Biochemist: The target is a SiaC family regulatory phosphoprotein domain-containing protein from Betaproteobacteria, and the binder is an antibody Fv.

Target sequence: MQALHIPATKETPEVRLDPVNMSFHLSGESYPENAMAFYAPVRASLQSFLESPAVGSGVQAHFNLRYFNSASTKLIRALVGMLQQKAAEGIRIVAHWHHDPDDDMMAEFGADLKDEFDAIEFNLVASETV

Starting antibody: VH: QVQLVQSGAEVKKPGSSVKVSCKASGGDFFKYAYHWVRQAPGQGLEWIGRIYQLMDTTNYNQKFKGRATITADKSTSTAYMELSSLRSEDTAVYYCARGRTPSSYYLAYWGQGTLVTVSS VL: QIQLTQSPSSLSASVGDRVTITCSASSSVRRMYWYQQKPGKAPKAWIYYTNKLQSGVPSRFSGSGSGTDYTLTISSLQPEDFATYYCQQGRYGILTFGGGTKVEIK

Backbone model:
Amino acid sequence: MQALHIPATKETPEVRLDPVNMSFHLSGESYPENAMAFYAPVRASLQSFLESPAVGSGVQAHFNLRYFNSASTKLIRALVGMLQQKAAEGIRIVAHWHHDPDDDMMAEFGADLKDEFDAIEFNLVASETV
Amino acid sequence: QVQLVQSGAEVKKPGSSVKVSCKASGGDFFKYAYHWVRQAPGQGLEWIGRIYQLMDTTNYNQKFKGRATITADKSTSTAYMELSSLRSEDTAVYYCARGRTPSSYYLAYWGQGTLVTVSS
Amino acid sequence: QIQLTQSPSSLSASVGDRVTITCSASSSVRRMYWYQQKPGKAPKAWIYYTNKLQSGVPSRFSGSGSGTDYTLTISSLQPEDFATYYCQQGRYGILTFGGGTKVEIK
């Protein structure tokens, strides 16, 4: 099982998949020109990670996105759906959705994910951006 | 610093159209949603709609759907609100506003307002 | 779309009084925003996320509430607090304002 680290760019988030800490991180801004091309390796790596027996100890997921475009929305939701599938199988999945307190769309998107993906221990975390 | 500077007051006849501009400075114009709010004399605040270029969406209060058109010009960092088929009831101060974050519904920054007077 | 009813529509109070303004939503909302407006001026952002004060807002102001019922409170009214206060919500991306509460100093 391999670690993954994609550094952030101006238009794409940082991605970390840490098999030592059993954690997944998606942070920054997401409006890539080709969202499918950016997220394809992310999805493939997350799928491989979630198929490992090591996930039996539980998985932590951290989403700290300042903003993202409509194309990214669908792909981010798909990543959370992969976590939901494992959570429904009995694996403990804890997710943290970070949002600025006064960013209503980001907060609503997180709340909608929490309501839709109810097998995940999904936490909404309000924190101010700098 | 964020500043929203609106076009000047206008006097219009019933049945015509008005287009109010809002030039933004001090931020990433493309990434933020821009809102339009009006206030008739002695009345409360009324949201007209917003444009959110990053999400490629425009949303309207149902009351104004079909009459209001909100657009933006990235090259000049300017948002526009056009209201057609004007009536005397459309006499109001028209404000543009923006949040502190790109998709906030909390309107932290306001333009100075544009008085539109509709009279025969 | 969600209607907001502010109460009272106007009030008159003395310096030092505790003032409470209510905002009632026609269906549940996740948070409430408040604006202060003085005559001839654009509204000022005042309270966000139900209970957080905009920078520069005096600590005598507070906000609270959840679901359909929200309040703005001024613990000790000052002469500079003479203004109209508006609540606002934006659930489902459609913004609505309350009708306003005009606060007058006796």

What is the site like?

Structural biologist: It combines an acidic stretch, from D100 to E108, with packing surfaces at Y31, Y67 and M105. Target residues carry no prefix, while H: and L: mark the antibody's heavy and light chains, each numbered sequentially. All structures and binding effects here are computed, and none has been tested experimentally.

Biochemist: With the starting antibody as the reference, would H:S103R make it hold the target more firmly?

Structural biologist: No, less firmly, the model predicts. This CDR-H3 serine hydrogen-bonds to D103 and rests against M105. Arginine forms a salt bridge with D103 and reaches the R66 backbone, but neighboring H:T101 loses its own hydrogen bond to D103. The larger side chain may unsettle the loop's fit.

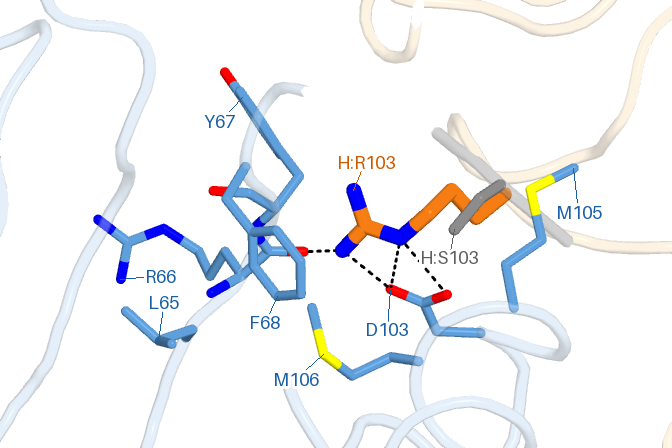
H:S103R near R66, Y67, D103 and M105, with the old side chain gray, the new one orange and target residues blue. These views use one predicted model apiece and draw its polar contacts as dashes; only those that persist from model to model count as bonds in the text.

Biochemist: Is H:T101R + H:P102Y likely to make the antibody stickier?

Structural biologist: No, likely far less sticky. In the reference, the threonine meets D100 and D103, and the proline lies against Y67. The mutant cannot be placed reliably on the target, so contacts cannot tell us which substitution is responsible.

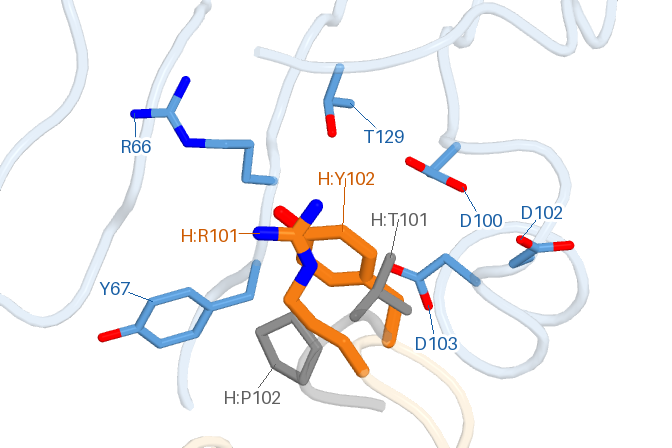
H:T101R + H:P102Y beside Y67, D100, D102 and D103.

Biochemist: In the model, does H:S104P tighten or loosen the complex?

Structural biologist: It loosens the modeled complex greatly. This CDR-H3 serine hydrogen-bonds to the D102 backbone. Proline lacks the hydroxyl and restricts the loop's shape, either of which might matter, but there is no dependable structure to inspect.

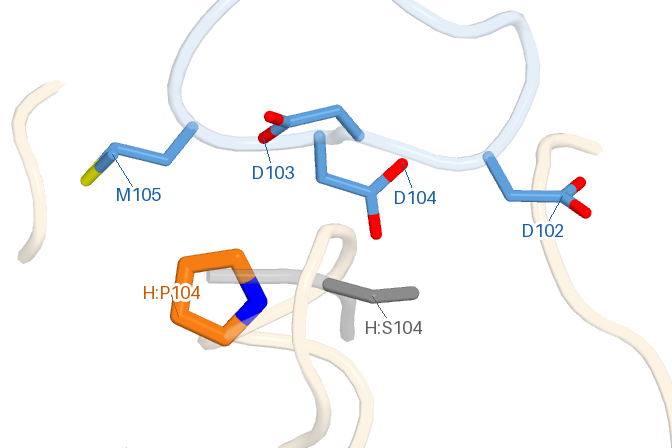
H:S104P alongside target residues D102 through M105.

Biochemist: Would H:M55Q give a firmer hold?

Structural biologist: Yes, the predicted hold is firmer. In CDR-H2, methionine rests against N69 and S70, whereas glutamine hydrogen-bonds to T73 and the F68 backbone. H:L54 and H:D56 also gain hydrogen bonds to S70. An amide seems to suit this polar patch, and the mutant becomes the reference.

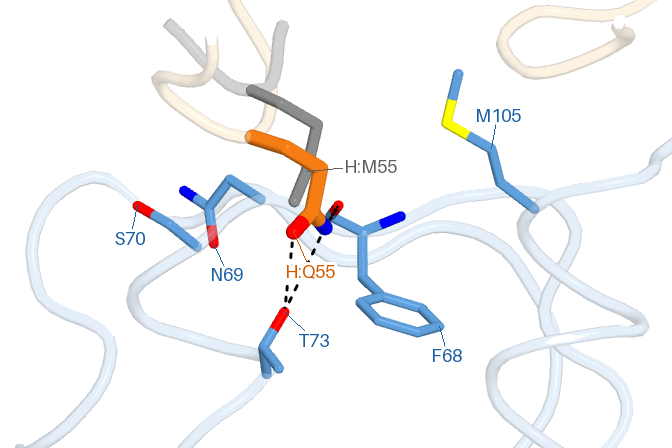
H:M55Q with F68, N69, S70 and T73.

Biochemist: Is H:T101R alone likely to make it stickier?

Structural biologist: Yes, likely stickier. Arginine keeps threonine's packing against D100 and D103, adds D102, and forms a salt bridge with D100, although H:R100 gives up its own bridge there. A long, positive side chain plausibly suits this acidic cluster. That casts suspicion on H:P102Y in the earlier pair, though the background differs. This mutant is now the reference.

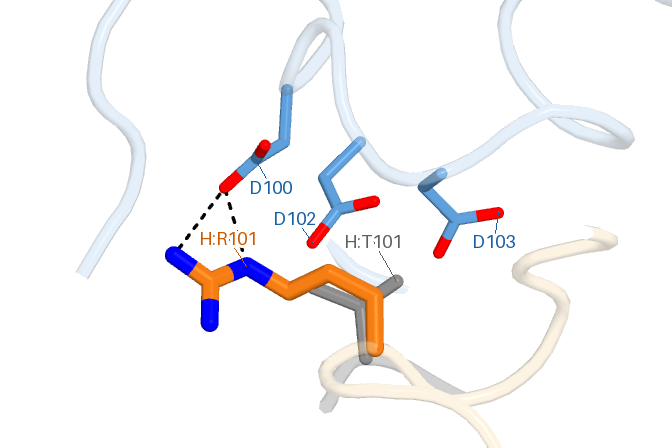
H:T101R beside D100, D102 and D103.

Biochemist: Does H:R101G tighten or loosen the modeled complex?

Structural biologist: It is predicted to loosen it greatly. Glycine loses the D100 salt bridge and only grazes D102 and D103. Its flexibility may add to the cost of losing charge and packing.

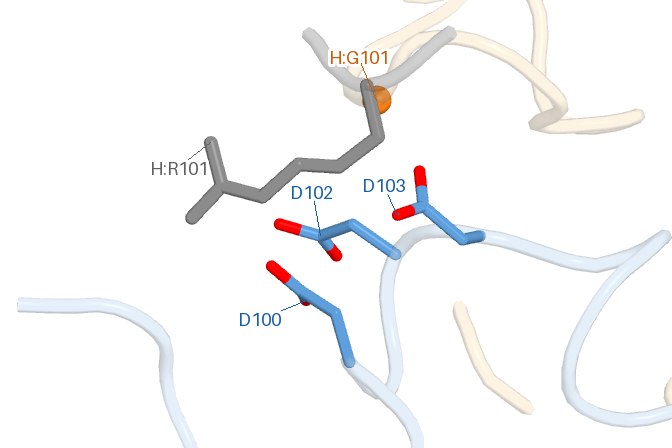
H:R101G beside D100, D102 and D103.

Biochemist: With L:Y92S, would the antibody hold on more firmly?

Structural biologist: No, about as firmly as before, by prediction. This CDR-L3 tyrosine leans on E108 and D112 and hydrogen-bonds to D112. Serine keeps only the hydrogen bond from its own backbone to E108, suggesting that the ring contributes little. The reference retains tyrosine.

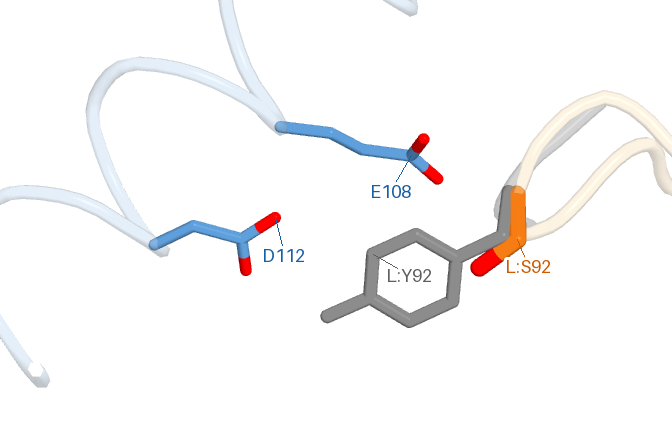
L:Y92S near E108 and D112.

Biochemist: Is H:Y52L + H:Y106N likely to make it stickier?

Structural biologist: Yes, likely stickier, and both substitutions join the reference. H:Y52 in CDR-H2 sits against M105, which leucine only brushes. At H:106 in CDR-H3, tyrosine and asparagine alike scarcely reach D102 and D104. H:R100 also loses packing against D102. These contacts do not explain the gain, and neither substitution can be credited separately.

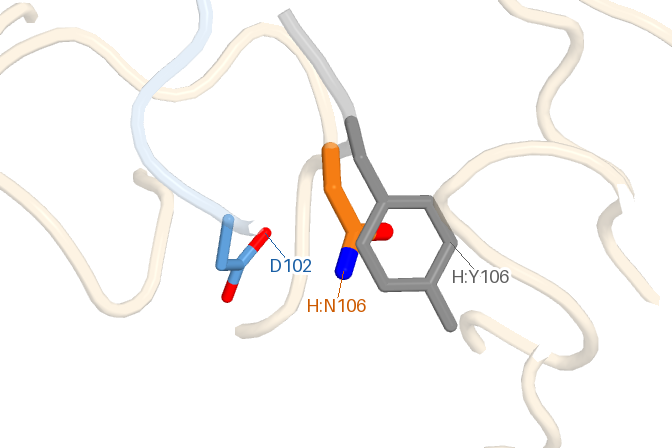
H:Y106N near D102.

Biochemist: Does H:R101T + H:Y105P tighten or loosen the complex?

Structural biologist: It loosens it greatly in the model. Threonine hydrogen-bonds to D103 but lacks arginine's D100 salt bridge and its hydrogen bond to T129. Proline still touches D104, but loses tyrosine's backbone hydrogen bond there and its contacts with E108. Either substitution could contribute.

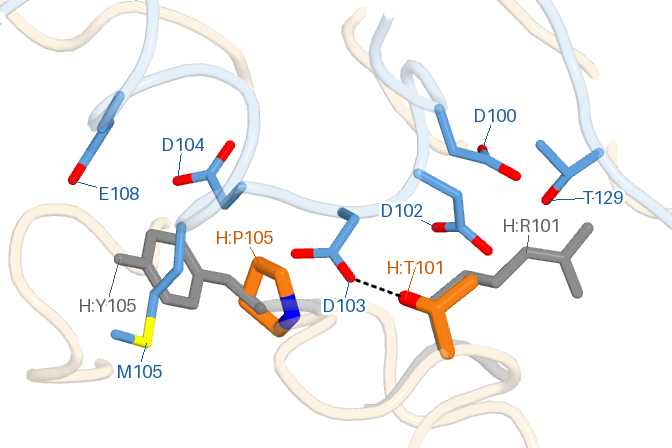
H:R101T + H:Y105P with D100, D103, D104, E108 and T129.

Biochemist: Would H:S104V make the hold firmer?

Structural biologist: No, the predicted hold is less firm. Valine trades serine's hydrogen bond to the D102 backbone for packing against M105. H:R100 loses its D102 salt bridge, and H:R101 loses some packing. The hydrophobic contact apparently cannot compensate.

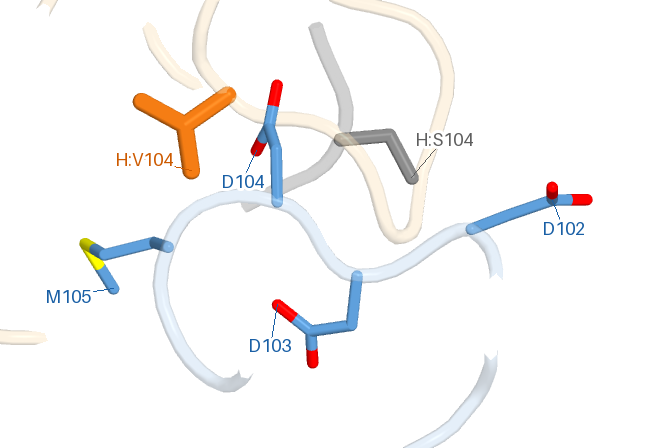
H:S104V alongside D102 through M105.

Biochemist: Is H:Y105P by itself likely to make it stickier?

Structural biologist: No, likely far less sticky. Tyrosine's packing and hydrogen bond with E108 disappear, as does its backbone hydrogen bond to D104. H:S103 also loses its backbone bond with M105. Proline has no amide hydrogen and may distort this stretch of CDR-H3. It could account for the large loss seen when paired with H:R101T.

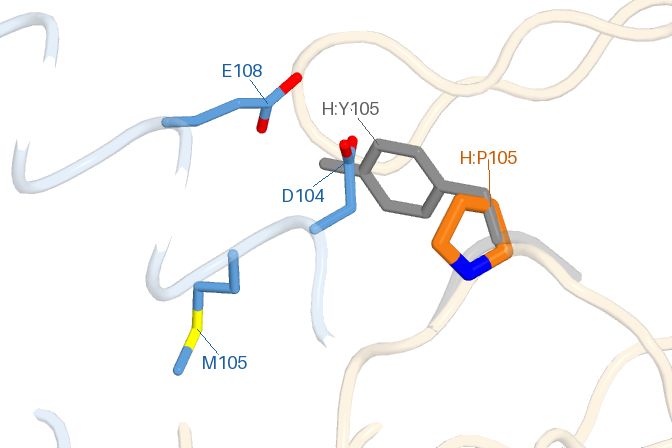
H:Y105P near D104, M105 and E108.

Biochemist: Does H:R101Y tighten or loosen the complex?

Structural biologist: It loosens the modeled complex. Tyrosine lies against the same three aspartates and hydrogen-bonds to D100 and T129, but cannot form arginine's salt bridge. The backbone bond between H:S103 and M105 also goes. With threonine and glycine also trailing arginine, charge probably matters as well as reach.

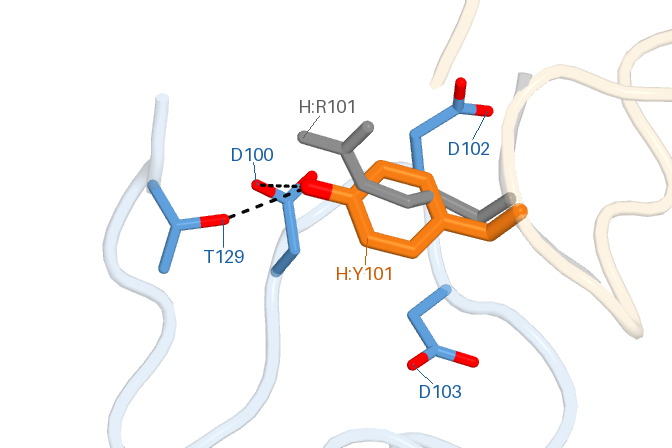
H:R101Y with D100, D102, D103 and T129.

Biochemist: With L:R31W, would it hold the target more firmly?

Structural biologist: No, less firmly, according to the prediction. This CDR-L1 arginine forms a salt bridge with D104 and hydrogen-bonds to the P101 backbone. Tryptophan instead settles against A107 and E108, which seems a poor exchange for charge pairing on such an acidic surface.

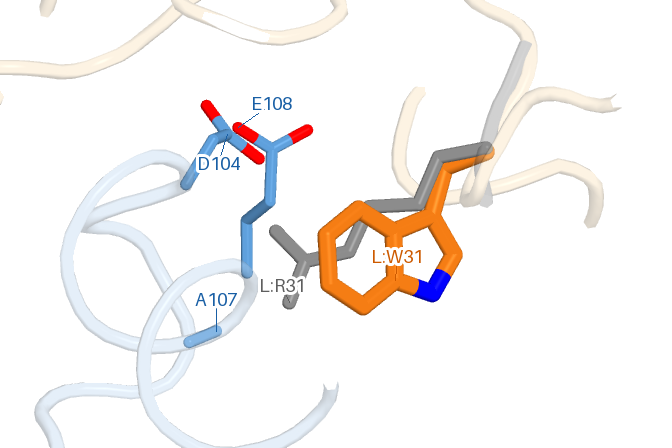
L:R31W near D104, A107 and E108, with the old antibody overlaid on the new pose.

Biochemist: Is H:S104Y likely to make it stickier?

Structural biologist: No, likely less sticky. Tyrosine contacts M105 and makes a backbone hydrogen bond to D104, but serine's bond to the D102 backbone is lost, as is the backbone bond between H:S103 and M105. Together with proline and valine, this suggests a position suited to a small hydrogen-bonding side chain.

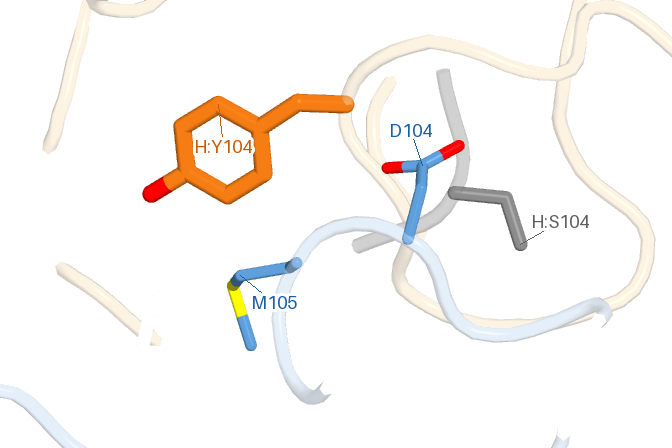
H:S104Y near D104 and M105, with the old antibody overlaid on the new pose.

Biochemist: Which design comes out best overall?

Structural biologist: The one carrying H:Y52L + H:M55Q + H:T101R + H:Y106N, which is predicted to bind far better than the start and has a confidently modeled interface.

Its sequence: VH: QVQLVQSGAEVKKPGSSVKVSCKASGGDFFKYAYHWVRQAPGQGLEWIGRILQLQDTTNYNQKFKGRATITADKSTSTAYMELSSLRSEDTAVYYCARGRRPSSYNLAYWGQGTLVTVSS VL: QIQLTQSPSSLSASVGDRVTITCSASSSVRRMYWYQQKPGKAPKAWIYYTNKLQSGVPSRFSGSGSGTDYTLTISSLQPEDFATYYCQQGRYGILTFGGGTKVEIK

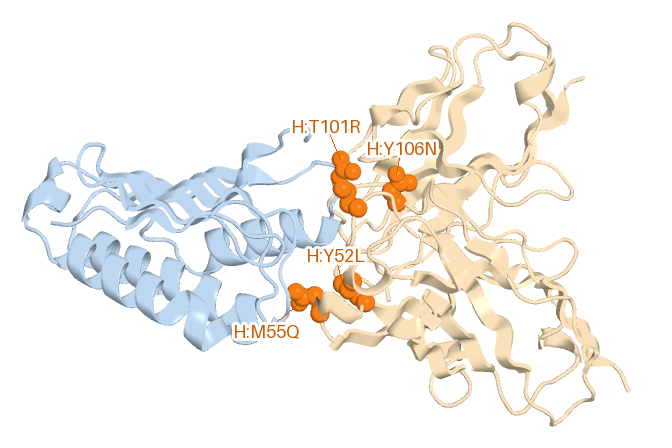
The whole final complex, with the target pale blue, the antibody pale orange and side chains that differ from the start as orange spheres.

Biochemist: So what does this target want from a binder?

Structural biologist: The predictions favor positive charge facing the acidic stretch, with H:R101 at D100 and L:R31 at D104. H:R100 likewise pairs with D102, and H:K31 with E29, though neither is varied here. They also favor a closely fitted CDR-H3, with serines at H:103 and H:104 and tyrosine at H:105 reaching E108. In CDR-H2, polar glutamine at H:55 is preferred to methionine, while H:L54 covers Y31 and Y67. Leucine at H:52 and asparagine at H:106 are supported only as a pair, and L:92 tolerates serine.

The predictions argue against proline at H:104 or H:105, bulky side chains at H:103 or H:104, and neutral replacements for H:R101 or L:R31. More tentatively, they favor keeping H:P102 against Y67.